The target is the bacterial lysozyme inhibitor LprI N-terminal domain-containing protein.

Target sequence: MQQLESLYRQGYQSEVVDRTLEKMIALENAQTRRELEIIEADLQVYERQYQMTSRDFQERFHDGELGDGADYFEWSALCDMAQILRERLHALQSER

Starting nanobody, numbered sequentially along the chain: QVQLVESGGGSVQAGGSLRLSCAASGYLSSFSLIGWFRQAPGKEREGVAALFNSGLIPYYADSVKGRFTVSLDNAKNTVYLQMNSLKPEDTALYYCAAKNFLFDPDDPDDREYYWGQGTQVTVSA

All structures and outcomes here come from computational prediction, not from measurement.

The first candidate is Tyr59→Ile + Arg111→Asn. The binder's Tyr59, in CDR2, rests on the target's Phe73, Ala77 and Met81 and hydrogen-bonds to Asp80, while Arg111, in CDR3, touches target Gln49. The predicted effect is neutral, and the starting design remains the running best. In a shifted pose, Ile59 still covers Phe73 and Ala77, and Asn111 has no stable partner. New contacts elsewhere may offset the losses.

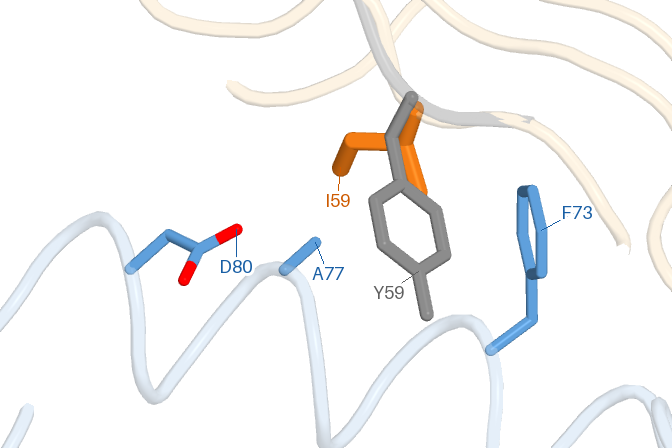
Tyr59→Ile near target Phe73, Ala77 and Asp80, with the old side chain gray, the new one orange and target residues blue. Only one of the repeated predictions is pictured each time, with dashes for its possible hydrogen bonds; only those that persist from model to model count as bonds in the text.

Gly55→Pro + Asp110→Pro changes a CDR2 and a CDR3 residue, neither in regular contact with the target. The candidate ranks higher and becomes the running best. The binder repositions: Pro55 meets target Met81 and Leu85, and binder Ser54 gains a hydrogen bond to target Glu35. Pro110 stays clear of the target. Added hydrophobic contact and stiffer loops are both plausible reasons, but the two edits cannot be separated.

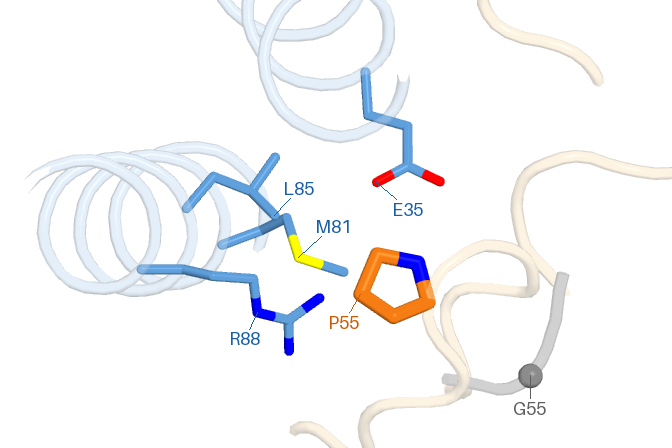
Gly55→Pro beside target Glu35, Met81, Leu85 and Arg88.

Next comes Tyr59→His. The tyrosine now lies against target Phe73, Ser76, Ala77 and Asp80, with a hydrogen bond to Ser76. The ranking is essentially unchanged, so the edit is not kept. Histidine retains Phe73, Ser76 and Ala77 and hydrogen-bonds to Asp80 instead, suggesting that another polar ring can do much the same job.

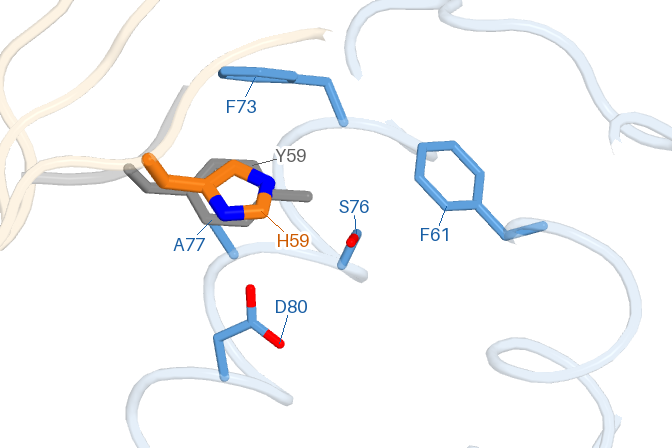
Tyr59→His among target Phe61, Phe73, Ser76, Ala77 and Asp80.

Phe101→Val replaces a CDR3 ring that contacts target Asp42 and Leu78. This candidate is predicted to bind worse and is dropped. Valine touches only target Ile38, and is probably too short to reach the surface the ring covered.

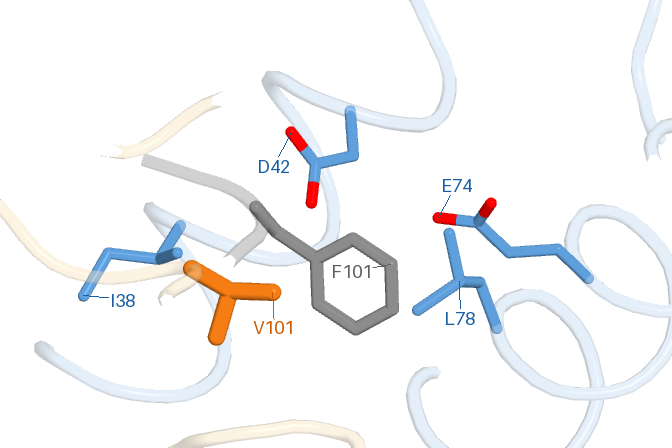
Phe101→Val with target Ile38, Asp42, Glu74 and Leu78.

Leu102→Trp alters the neighboring residue, which only grazes target Ile38 and Asp42. The predicted effect is negative, and the running best stands. Tryptophan merely brushes Ile38, so its bulk adds no packing, though such faint contacts do not explain the drop.

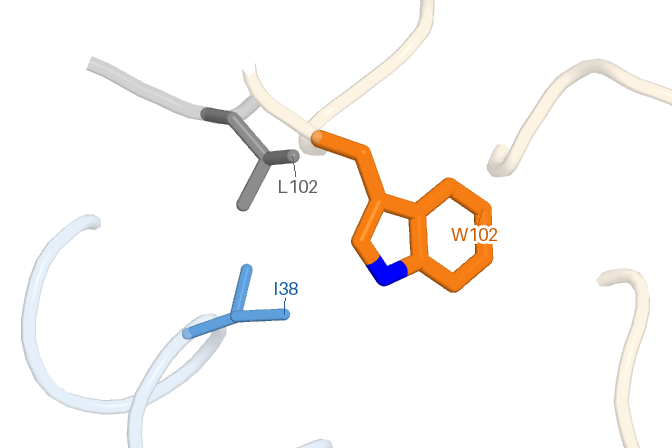
Leu102→Trp near target Ile38.

In Ser54→Gly + Tyr59→Leu, the serine being replaced hydrogen-bonds to target Glu35, and the tyrosine spans target Phe73, Ser76, Ala77 and Asp80. The candidate ranks about level and is not adopted. Both residues' hydrogen bonds disappear, but Leu59 keeps Phe73 and Ala77. The pose also moves, bringing binder Ala61 and Asp62 to target Asp68, which may compensate.

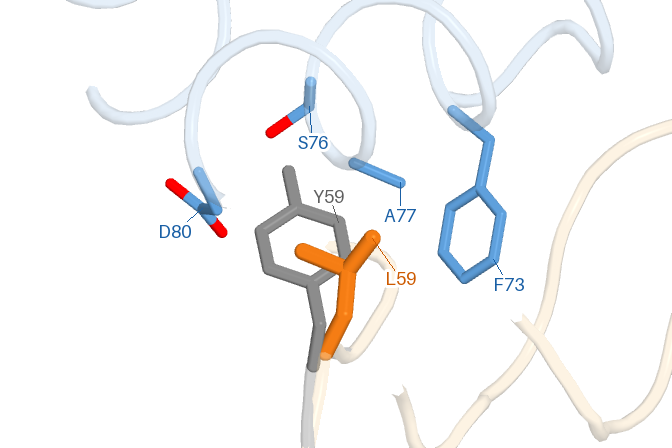
Tyr59→Leu with target Phe73, Ser76, Ala77 and Asp80.

Leu33→Gln edits a CDR1 residue that sits against target Glu74. It is predicted to be strongly deleterious and is discarded. The complex can no longer be modelled with confidence, so there are no new contacts to read. Leucine may shield the nonpolar part of the glutamate or support the binder's own loops, roles that a polar amide would fill poorly.

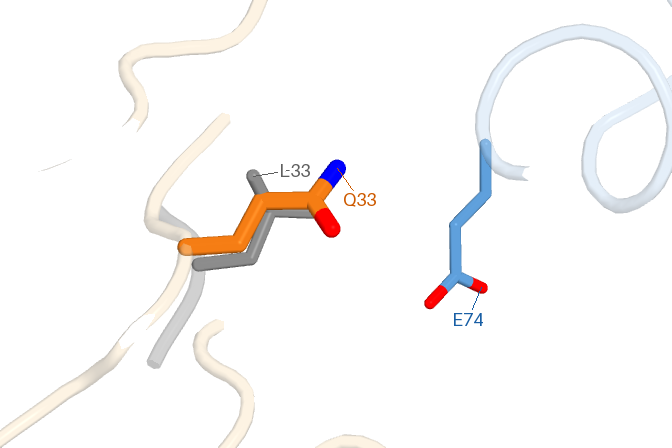
Leu33→Gln beside target Glu74.

Ile57→Tyr changes a CDR2 residue resting on target Met81 and Ile84. The candidate is predicted to bind better and takes over as the running best. Tyrosine keeps both hydrophobic partners, extends over target Asp80 and hydrogen-bonds to it. A ring tipped with a hydroxyl seems well matched to a nonpolar patch with an acid at its edge. Elsewhere, binder Phe101 slips away from target Asp42.

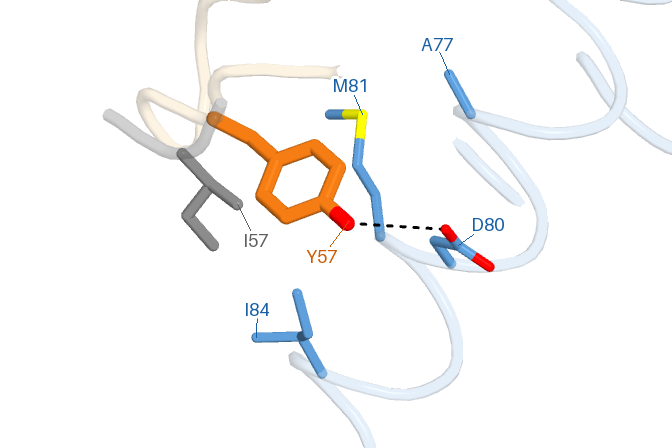
Ile57→Tyr with target Ala77, Asp80, Met81 and Ile84.

Ser54→Tyr + Leu102→Arg replaces the serine bonded to target Glu35 and a leucine that now touches target Asp42. The pair is predicted to be neutral and is not carried forward. In an adjusted pose, Tyr54 lies on target Gln31 and Glu35 and hydrogen-bonds to Glu28 and Thr32. Arg102 only skims target Ile38 and forms no salt bridge. A gain at one position may cancel a loss at the other.

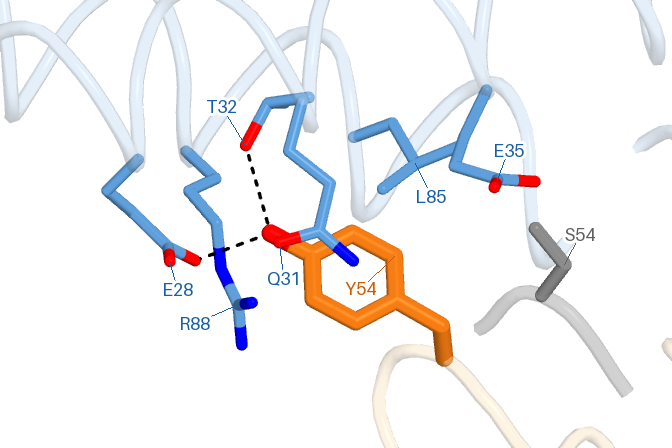
Ser54→Tyr among target Glu28, Gln31, Thr32, Glu35, Leu85 and Arg88.

The next candidate is Tyr59→Val + Leu102→Ile. Tyr59 covers target Phe73, Ser76 and Ala77, and Leu102 contacts target Asp42. It ranks lower and is set aside. Val59 holds only Phe73, Ile102 moves to target Glu35, and in the displaced pose binder Tyr57 loses its hydrogen bond to target Asp80. Valine may be too small here, although either edit could be responsible.

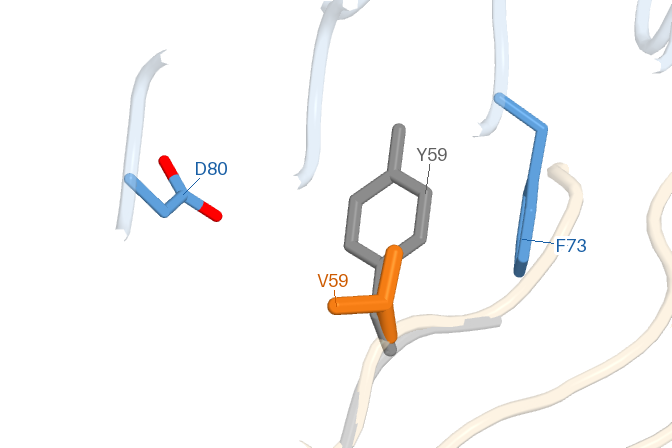
Tyr59→Val with target Phe73 and Asp80.

Phe101→Ser revisits a residue that, in the current running best, has no lasting contact with the target. The ranking hardly moves, and phenylalanine stays. Serine makes no contact either. The contrast with the earlier valine suggests that losing this ring matters only when it is engaged with the target.

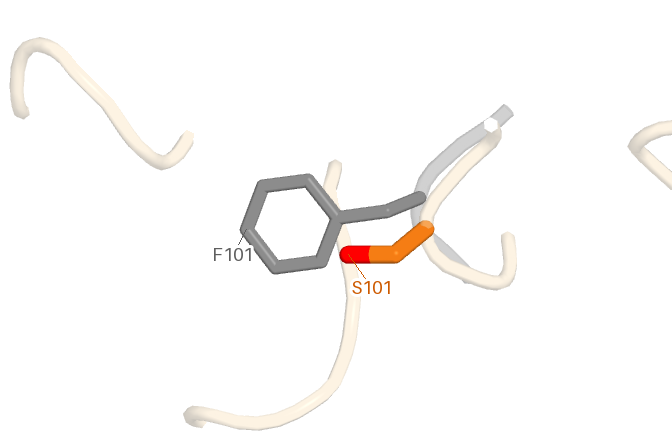
Phe101→Ser, with no target residue close enough to be drawn.

Tyr57→Phe + Arg111→Leu removes the hydroxyl bonded to target Asp80 and replaces an arginine that is now free of the target. The predicted effect is negative, so neither edit is kept. Phe57 still lies on target Asp80, Met81 and Ile84 but cannot form the hydrogen bond, and Leu111 finds no partner. The missing hydroxyl is the likelier cause, though removing a positive charge near an acidic target could contribute.

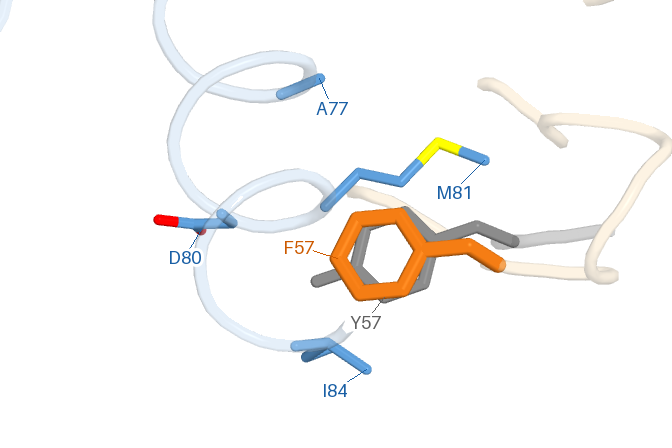
Tyr57→Phe with target Ala77, Asp80, Met81 and Ile84.

Tyr59→Asn exchanges the ring that covers target Phe73, Ser76 and Ala77 for a short amide. The candidate is predicted to bind worse, leaving the running best in place. Asparagine reaches only Ala77, and binder Tyr57 again loses its bond to target Asp80. Since histidine, isoleucine and leucine all kept both Phe73 and Ala77 in neutral candidates, covering that pair appears to matter more than polarity.

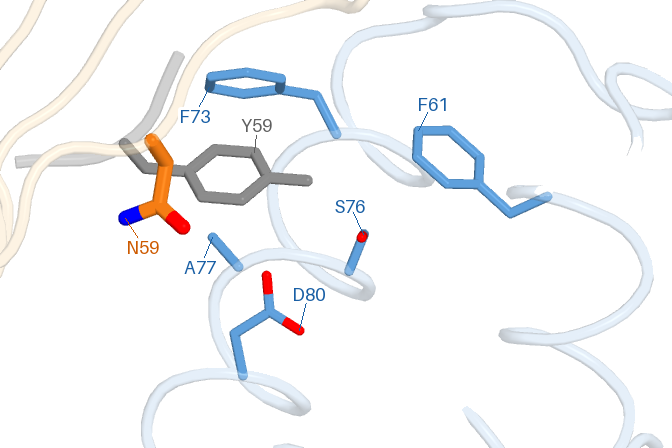
Tyr59→Asn among target Phe61, Phe73, Ser76, Ala77 and Asp80.

Tyr59→Thr + Lys99→Asn changes the same tyrosine together with a CDR3 lysine that forms a salt bridge with target Glu74. It ranks far lower and is rejected. No reliable binding arrangement emerges. Asparagine has no charge to pair with Glu74, and threonine is probably too short to span Phe73 and Ala77, but their shares of the loss are unknown.

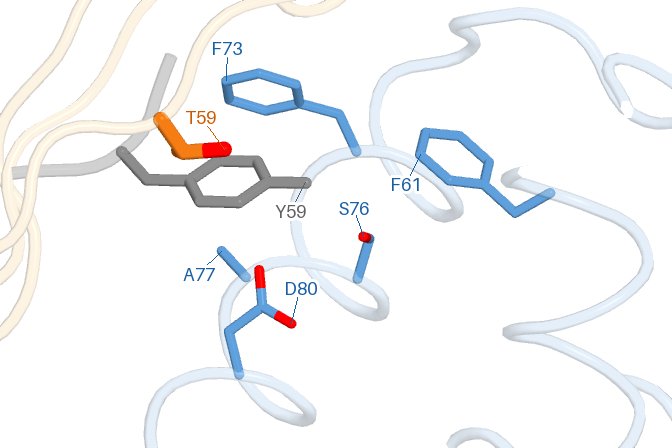
Tyr59→Thr with target Phe61, Phe73, Ser76, Ala77 and Asp80.

In Tyr57→Ser + Asp107→Asn, the tyrosine lies across target Asp80, Met81 and Ile84, while the CDR3 aspartate has no settled contact. The predicted effect is strongly negative, and the candidate is dropped. Ser57 makes only a glancing contact with Ile84, and Asn107 remains unengaged. The loss probably stems from position 57, where a hydroxyl without the ring neither reaches Asp80 nor covers Met81.

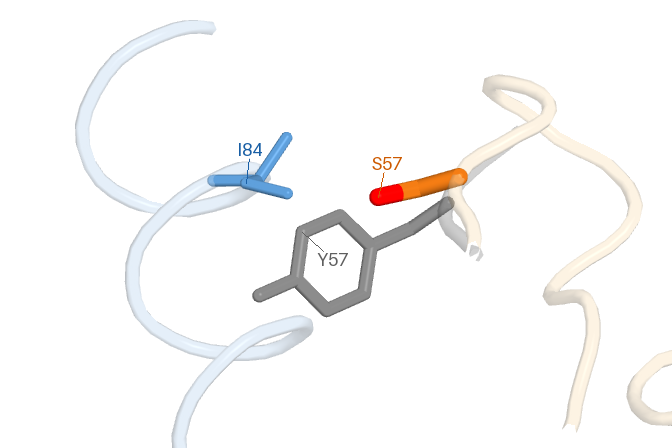
Tyr57→Ser near target Ile84.

Tyr57→Thr + Tyr59→Val replaces both CDR2 tyrosines, which together line the target helix from Phe73 to Ile84. This candidate is predicted to bind much worse and is not kept. Thr57 loses contact with the target, Val59 retains only Phe73, and the shifted pose pulls binder Pro55 off target Met81 and Leu85. Short, branched side chains seem unable to cover this stretch.

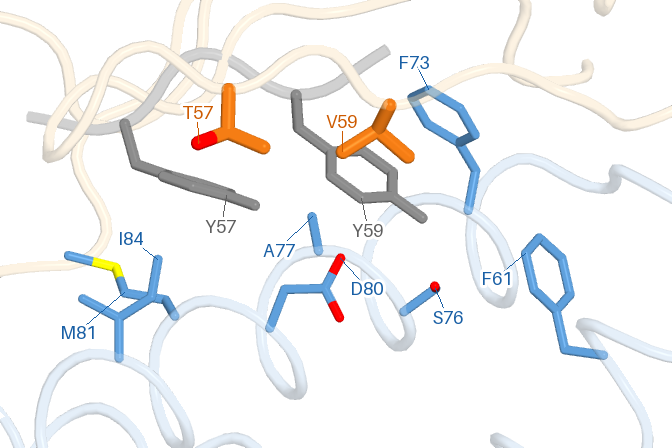
Tyr57→Thr + Tyr59→Val along target Phe61, Phe73, Ser76, Ala77, Asp80, Met81 and Ile84.

Phe52→Thr + Tyr59→Gln edits a CDR2 ring that rests on target Glu74, Ala77 and Met81, along with the tyrosine over target Phe73, Ser76 and Ala77. The pair is predicted to be deleterious, and the running best holds. Thr52 scarcely reaches Met81, while Gln59 keeps Ala77 and hydrogen-bonds to target Asp80 but leaves Phe73. As the binder moves, its Pro55 and Tyr57 also lose contacts. The new hydrogen bond apparently cannot repay the lost packing.

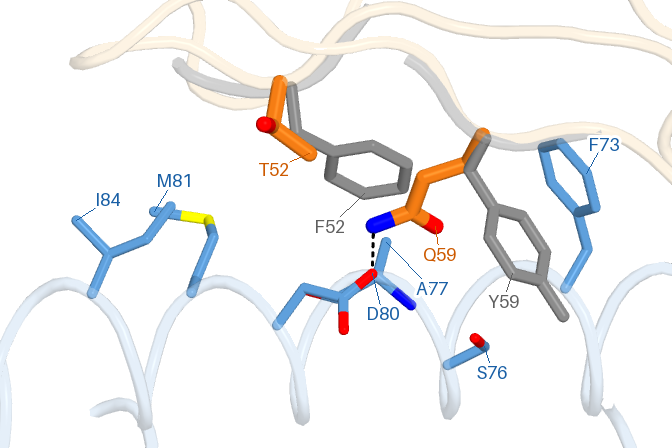
Phe52→Thr + Tyr59→Gln with target Phe73, Ser76, Ala77, Asp80, Met81 and Ile84.

Phe103→Leu + Pro105→Ala changes two CDR3 residues: the phenylalanine touches target Ala41, and the proline has no consistent partner. The candidate ranks higher and becomes the running best. Leu103 nestles against target Glu37, Ile38 and Ala41, while Ala105 stays off the target. Binder Phe52 also gains target Ile39 and Leu78. Leucine may fit this helix better, or removing proline may let the loop settle; neither edit is tested alone.

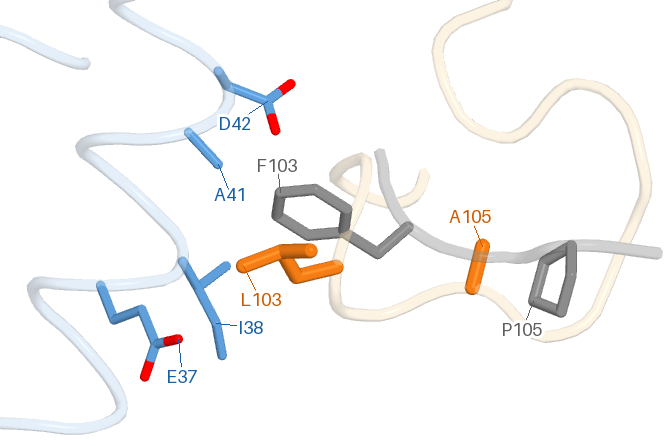
Phe103→Leu + Pro105→Ala near target Glu37, Ile38, Ala41 and Asp42.

This is the best design overall, carrying Gly55→Pro, Ile57→Tyr, Phe103→Leu, Pro105→Ala and Asp110→Pro. It ranks far higher than the start, and its interface is predicted with confidence.

Final sequence: QVQLVESGGGSVQAGGSLRLSCAASGYLSSFSLIGWFRQAPGKEREGVAALFNSPLYPYYADSVKGRFTVSLDNAKNTVYLQMNSLKPEDTALYYCAAKNFLLDADDPDPREYYWGQGTQVTVSA

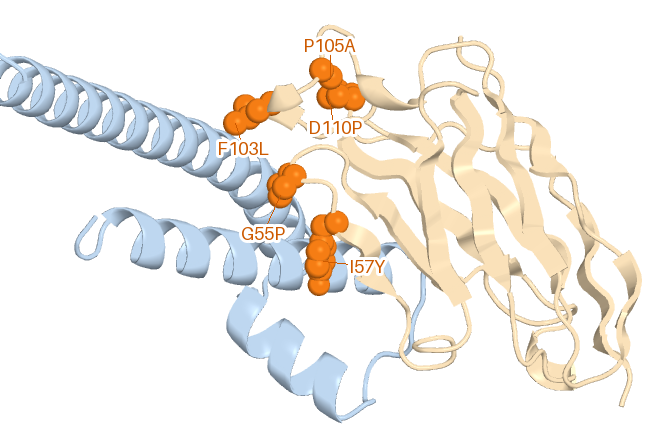
The whole final complex, with the target pale blue, the binder pale orange and side chains that differ from the start as orange spheres.

The predictions favor a binder that covers the target helix from Phe73 to Leu85 with substantial, largely hydrophobic side chains. Binder position 57 does best with tyrosine, which packs against target Met81 and Ile84 while hydrogen-bonding to Asp80. Position 59 needs enough bulk to cover both Phe73 and Ala77 on the target: tyrosine and histidine serve, as do leucine and isoleucine in paired edits. Binder Phe52 and Pro55 complete this surface around target Met81, though their support also comes from paired edits.

At target Glu74, the predictions favor keeping the binder's hydrophobic Leu33 and probably its positively charged Lys99, with Tyr113 adding a hydrogen bond. On the target helix around Ile38, they favor nonpolar packing from the binder's Leu103 and from Phe101, which is engaged again in the final model. Binder position 54 appears more tolerant.

The changes to avoid are glutamine at binder position 33, small side chains at 57 and 59, tryptophan at 102, and probably any loss of the ring at 52, the hydroxyl at 57 or the charge at 99. In these models, a polar group serves best when it adds to hydrophobic packing that is already in place.